# Antibody variants against the rice TFIID subunit 1 bromodomain

The target was the bromodomain of transcription initiation factor TFIID subunit 1 from rice (Oryza sativa subsp. japonica). The site was a largely helical surface where acidic side chains lay beside hydrophobic ones.

Target sequence: KRHRGGEVELSNILEKIVDHLRTMSCSFLFRKPVTKKEAPDYFDIIERPMDLGTIRDKVRKMEYKNREDFRHDVAQIALNAHTYNLNRHPHIPPLADELLELCDYLLEES

Starting antibody Fv: VH: EVQLVESGAEVKKPGSSVKVSCKASGDTFSNYAYSWVRQAPGQGLEWMGGIALEYDVINYAQKFQGRVTITADESTSTAYMELSSLRSEDTAVYYCARGDLQDYWNANFFFYLGVWGQGTTVTVSS VL: QSALTQPASVSGSLGQSVTISCTGSSSRKDRIFDVSWYQQHPGKAPNLMIYDNKRSSGVSNRFSGSKSGNTASLTISGLQAEDEADYYCSSRNLFDQNVFGGGTKLTVL

Predicted starting complex, target first:
Amino acid sequence: KRHRGGEVELSNILEKIVDHLRTMSCSFLFRKPVTKKEAPDYFDIIERPMDLGTIRDKVRKMEYKNREDFRHDVAQIALNAHTYNLNRHPHIPPLADELLELCDYLLEES
Amino acid sequence: EVQLVESGAEVKKPGSSVKVSCKASGDTFSNYAYSWVRQAPGQGLEWMGGIALEYDVINYAQKFQGRVTITADESTSTAYMELSSLRSEDTAVYYCARGDLQDYWNANFFFYLGVWGQGTTVTVSS
Amino acid sequence: QSALTQPASVSGSLGQSVTISCTGSSSRKDRIFDVSWYQQHPGKAPNLMIYDNKRSSGVSNRFSGSKSGNTASLTISGLQAEDEADYYCSSRNLFDQNVFGGGTKLTVL
């Protein structure tokens, strides 16, 4: 199987980005999938769960064909945080917004 | 009473390194984060970096990455800052300062610096 | 050229109020998040006055902090001679690094 340099380079860039995001304090609640034990009604409200662990797995499997598809999944984390935490935990959505803002910064620099 | 006591003043030559210590007393050392902040004569405050042992976090300001090393020894309740490749512009007072380890997902432990050392004057001259 | 902009100096008369501003740049990396304020008298270490719009222990209720958008403000009411000092704002950036403003010298007339 021939190696494809552009796809490997993108995956390397995205892995550095998601690893960086996972070390930041704003990411703490978004590093792993939300479980039913933590939020019993989560899957009744959230149609497409997403987290940084899942994103990292997708990067390693080379499932992102461009930066926009990667960003779309990070933006899904923020959308889910806003949707679920409306009138529940007002401090959580701003953390997800910060995560997405950092993601945009890192993508622009890459 | 909580105190941070820093090591004594130092005179260094350009190109050398300096290591400043900060001994904490009065509270459990690992419950806090320790930052290093410097101030050149007549200038403002400049955060250099910090360490939070409880969470295995060491963070350096971009300006000092590659020259600064921050460590801590829990057994002696002492934080350290080492700055290498010294230049005349590194002449400053070096403060250690302590922040509480509250809810760390708010990233506040390096920012609300409620306890400060007395400062260590480091002079770099040829 | 700090990422947080403060006026170089402000002044006020005994008994008046003053406000010191602290503004992040329009850059994403300079956005302010958690803001604190420090007072520094000559030859002394800084002293934490305000964190997240709350007064540190032992700080007079004459000191108050606020934040609107990308600008934080320290207001000192009922100015006293002892308030003459340098004042620094501080915030974290997107990388969990502490950033200090350039400082403001308050002169009490």

All structures and binding changes described here were predicted by computer, and none was measured experimentally. H: and L: mark the antibody's heavy and light chains, and target residues have no prefix. Numbering is sequential along each chain.

In the starting design, L:R28, L:R31 and L:R92 formed salt bridges with D104, E101 and E98, respectively. L:L94 and L:F95 lay against L102 and its neighbours, L:D96 hydrogen-bonded to S25, and H:Y104 and H:W105 rested on F28. Each round edited the best design so far, called the template, and was compared with it.

## Light-chain loops along the acidic helix

Round 1 introduced L:L94→D in CDR-L3, and predicted binding was weaker. The leucine had packed against E101 and L102, whereas the variant could not be placed reliably on the target. Aspartate probably gave up nonpolar contact while bringing a negative charge close to E98 and E101. The leucine was retained.

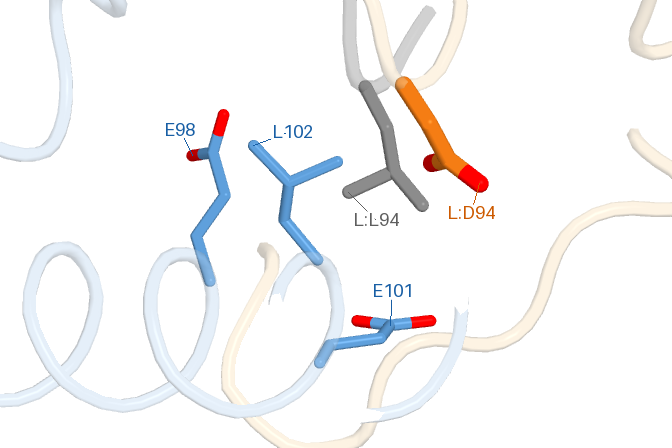
L:L94→D laid onto the template pose near E98, E101 and L102, with the old side chain gray, the new one orange and target residues blue. Each close-up shows one of several predicted models, with close polar atoms joined by dashes; the text counts only contacts that most of the models share.

In round 2, L:R28→N in CDR-L1 gave a predicted loss. The arginine had lain along E101 and paired with D104. No dependable pose emerged for the variant, but a short, neutral asparagine cannot form that salt bridge, which may explain the result. The template stayed the same.

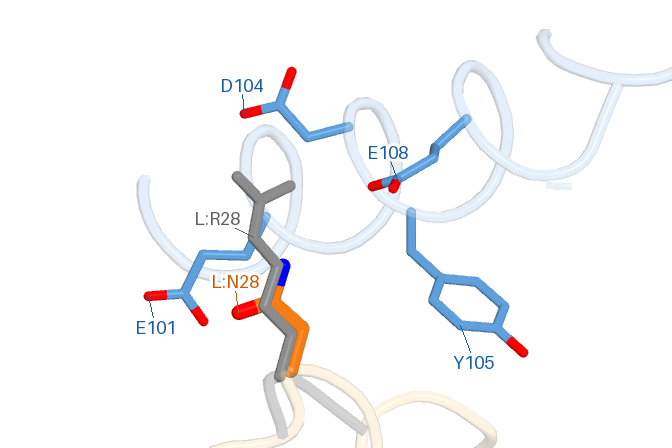
L:R28→N with E101, D104, Y105 and E108.

Round 3 tested L:N98→G in CDR-L3, and the predicted effect was positive. Neither residue touched the target consistently, so direct contacts did not explain the gain. Elsewhere, L:L94 reached Y105, L:F95 reached L106, and H:Y55 replaced H:Y104 and H:W105 against F28. Glycine permits backbone conformations that other residues disfavor and may have let the loop settle differently. This variant became the template.

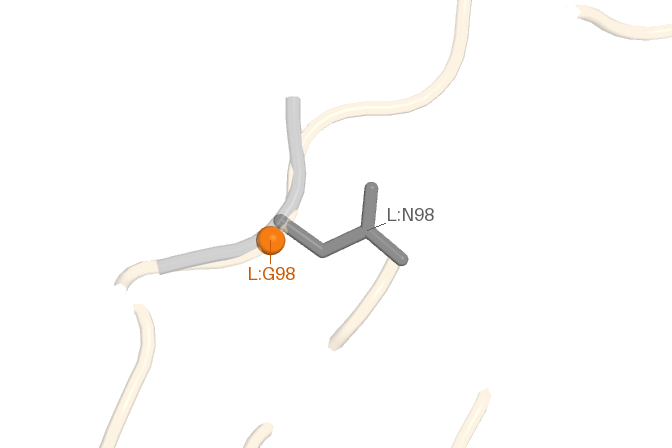
L:N98→G, with no target residue near enough to be drawn.

Round 4 combined L:L94→V + L:D96→Y and weakened predicted binding. L:L94 had contacted E101, L102 and Y105, while L:D96 had hydrogen-bonded to the backbone and side chain of S25, despite sitting near the like charge of E98. The variant's placement was uncertain. Valine's shorter reach or the exchange of a compact hydrogen-bond acceptor for a bulky ring could have been responsible, and neither edit was kept.

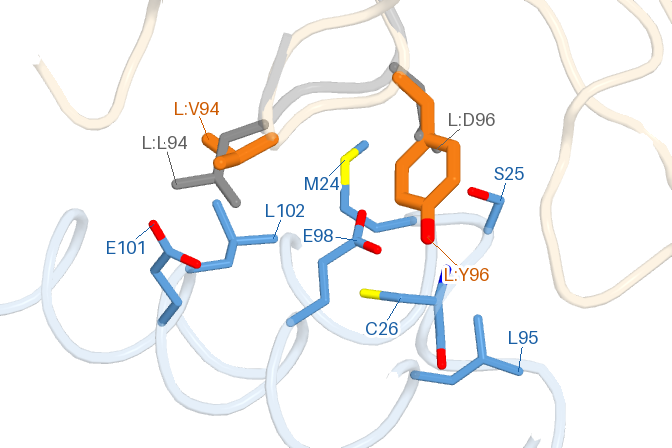
L:L94→V + L:D96→Y laid onto the template pose near S25, E98, E101 and L102.

## CDR-H3 near H91

In round 5, H:W105→T left predicted binding essentially unchanged. The template's tryptophan leaned on H91, whereas threonine only grazed target L95. The large ring therefore appeared to contribute little net benefit. The edit was not carried forward.

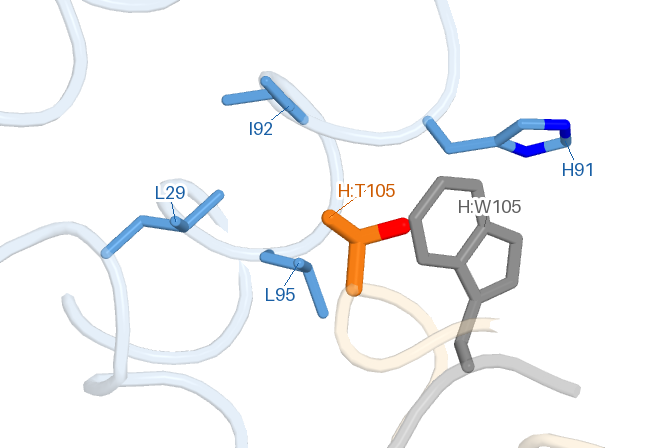
H:W105→T near L29, H91, I92 and L95, with the template laid onto the variant's pose.

Round 6 placed H:W105→D at the same position, with a negative predicted effect. The tryptophan had contacted H91, but no trustworthy contacts could be assigned to aspartate. Because the similarly small threonine had been tolerated, the likelier cause was the added negative charge facing an acidic site. Tryptophan remained in the template.

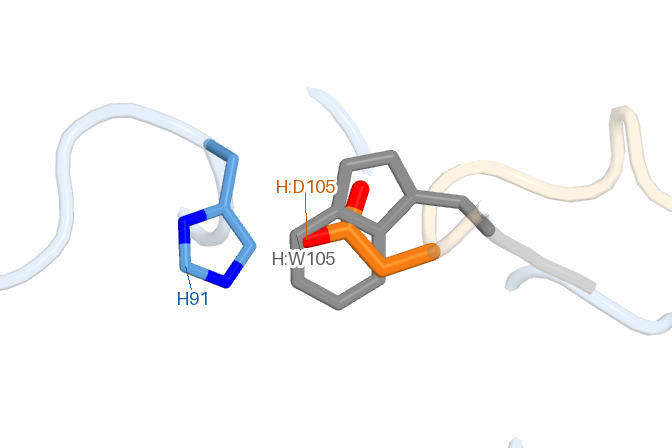
H:W105→D beside H91.

## Charged contacts around E98 and E108

Round 7 paired L:R92→L + L:D96→L and produced a large predicted loss. These CDR-L3 residues had supplied the salt bridge to E98 and the hydrogen bonds to S25. Leucine side chains can provide neither, which plausibly explains why the variant found no well-defined pose. The share of each edit was unresolved, and both were dropped.

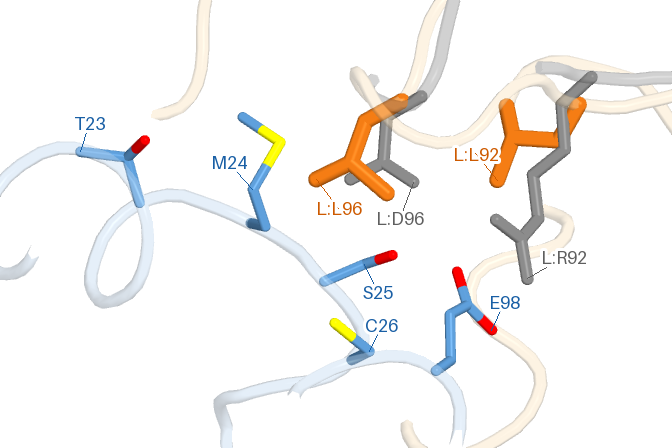
L:R92→L + L:D96→L laid onto the template pose near M24, S25, C26 and E98.

With L:R28→K + L:R92→G in round 8, predicted binding was much weaker. In this template, L:R28 lay against Y105 and paired with E108, while L:R92 paired with E98. The variant could not be positioned with confidence. Lysine preserved the charge with less reach, and glycine removed the side chain altogether. Rounds 7 and 8 were both consistent with an important bridge to E98, although neither isolated it. The template was retained.

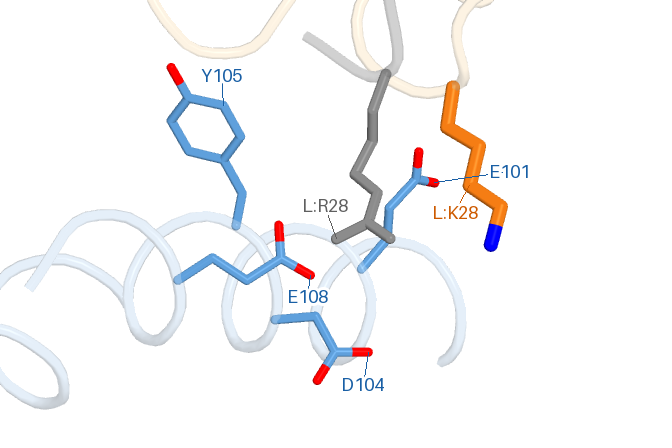
L:R28→K laid onto the template pose near E101, D104, Y105 and E108.

Round 9, H:W105→D + L:R28→Q, had a strongly negative predicted effect. The original residues had contacted H91 at one end of the site and Y105 and E108 at the other, and the new contacts were undetermined. The loss exceeded that of H:W105→D alone, suggesting an additional cost from neutralizing L:R28, in line with round 2. Neither edit was adopted.

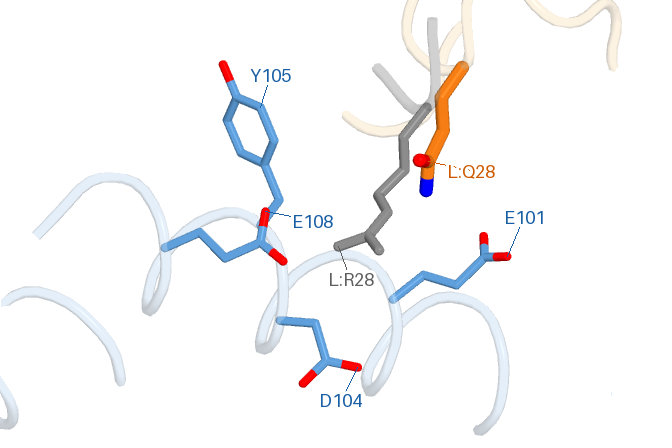
L:R28→Q with E101, D104, Y105 and E108.

## CDR-L1 and CDR-L3 around E101 and Y105

In round 10, L:K29→W + L:F95→S led to a large predicted loss. L:K29 had rested on Y105, and L:F95 had covered H20, L102, Y105 and L106. The model gave no reliable arrangement for the variant. Serine may have been too small and polar for this patch, or tryptophan may have added awkward bulk while removing a positive charge. The pair was discarded.

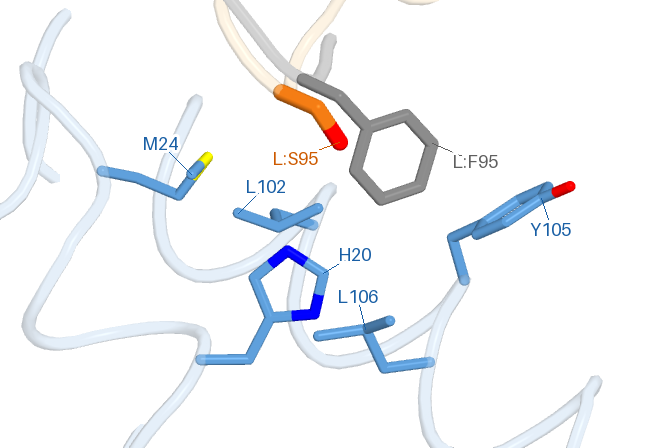
L:F95→S laid onto the template pose near H20, M24, L102, Y105 and L106.

Round 11 introduced L:I32→E, and predicted binding became much weaker. This CDR-L1 isoleucine had made no persistent target contact and the variant's pose was unresolved, so contacts offered no explanation. Glutamate might have disturbed the loop carrying L:R28 and L:R31 or been repelled by the acidic helix. Isoleucine was kept.

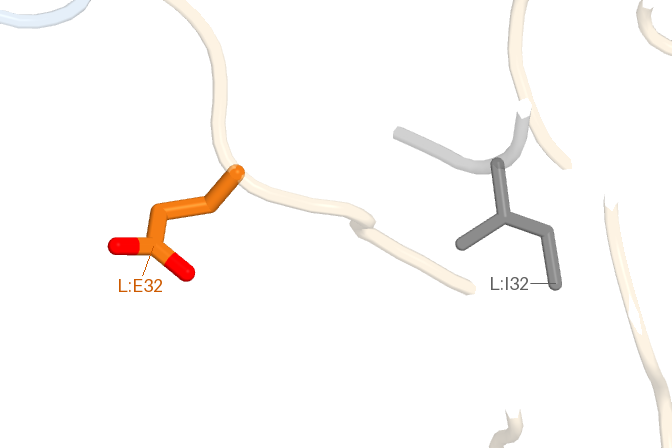
L:I32→E laid onto the template pose, with no target residue within drawing range.

Round 12 tested L:F95→L and yielded a large predicted gain. Where phenylalanine had touched H20, L102, Y105 and L106, leucine kept only Y105, and neighbouring L:D96 gained contact with M24. The contacts did not readily account for a gain of this size. One possibility is that a smaller but still hydrophobic side chain let CDR-L3 seat more comfortably. The variant became the template.

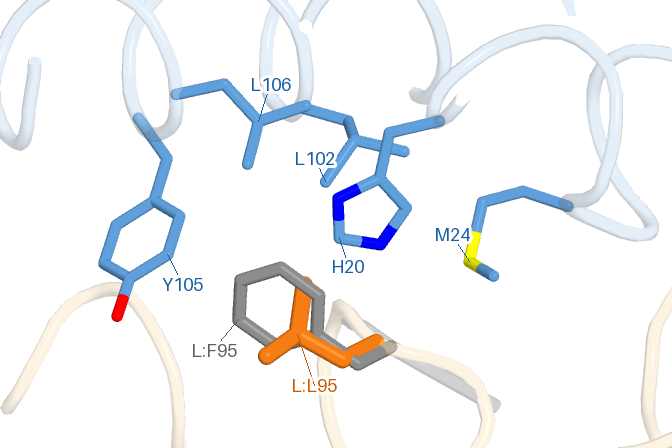
L:F95→L with H20, M24, L102, Y105 and L106.

In round 13, L:R31→K made predicted binding weaker. Lysine preserved both the packing and the salt bridge with E101, leaving no obvious local cause. Elsewhere, L:R28 picked up contact with E101 and a bridge to D104, while H:Y55 lost F28. Arginine's broad, planar charged group may have held the antibody in a more favorable orientation. The edit was not kept.

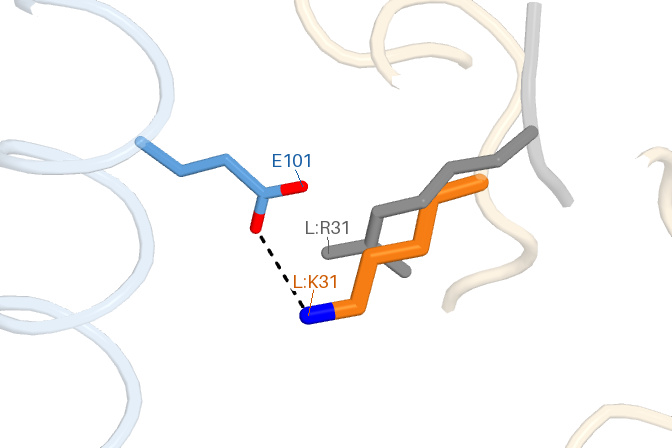
L:R31→K beside E101.

## CDR-H3 near S25 and F28

Round 14 combined H:W105→N + H:A107→G, and predicted binding was stronger. Tryptophan had contacted H91 and target L95, whereas asparagine lay against F28 and target L95. Like the alanine before it, H:G107 only brushed S25. In addition, H:Y104 gained contact with S25 and L:R28 with E101. A compact neutral residue and a more flexible backbone may have improved the loop's fit, but neither edit could be credited alone. Both were carried forward.

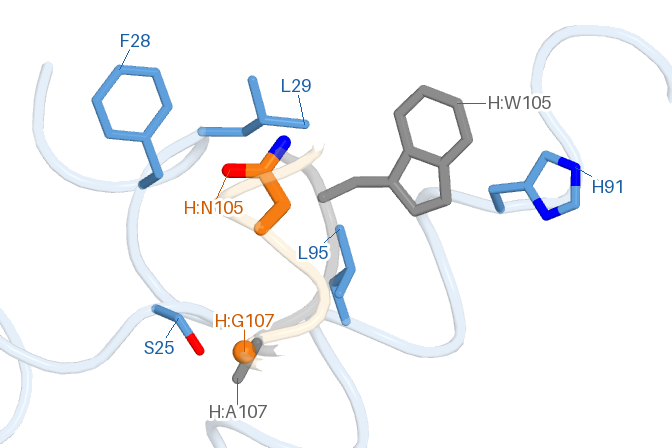
H:W105→N + H:A107→G with S25, F28, L29, H91 and L95.

## The interface as a whole

The best design came from round 14 and carried L:F95→L + L:N98→G + H:W105→N + H:A107→G. Its predicted binding was much stronger than that of the starting design, and its interface was modelled with confidence.

Final antibody Fv: VH: EVQLVESGAEVKKPGSSVKVSCKASGDTFSNYAYSWVRQAPGQGLEWMGGIALEYDVINYAQKFQGRVTITADESTSTAYMELSSLRSEDTAVYYCARGDLQDYNNGNFFFYLGVWGQGTTVTVSS VL: QSALTQPASVSGSLGQSVTISCTGSSSRKDRIFDVSWYQQHPGKAPNLMIYDNKRSSGVSNRFSGSKSGNTASLTISGLQAEDEADYYCSSRNLLDQGVFGGGTKLTVL

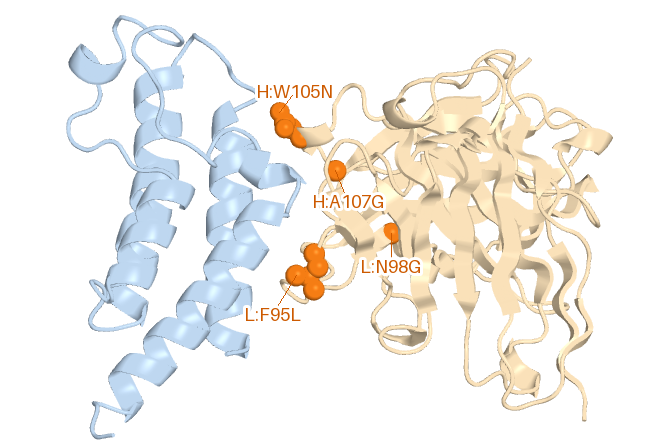
The whole final complex, with the target pale blue, the antibody pale orange and side chains that differ from the start as orange spheres.

The predictions favored a binder that met the acidic helix with arginines: L:R28 at E108 or D104, L:R31 at E101 and L:R92 at E98, although the last was only edited in combination. Beside these, they favored leucines, with L:L94 against E101, L102 and Y105 and L:L95 against Y105. L:K29 and L:F33 added packing on Y105 and E98, respectively, and L:D96 supplied hydrogen bonds to S25.

On the heavy-chain side, the favored design covered S25 and F28 with the aromatic residues H:Y55, H:Y104 and H:F109, accompanied by the small, neutral pair H:N105 and H:G107. Away from direct contact, L:G98 was preferred to asparagine.

The predictions disfavored acidic replacements for L:I32, L:L94 or H:W105, neutral amides in place of L:R28, and even lysine in place of L:R31. Paired edits that removed L:R92 or L:D96, or that combined a bulky replacement for L:K29 with a small polar one for L:F95, also gave predicted losses. Overall, complementary charge and well-fitting loops appeared to matter more at this site than side-chain size.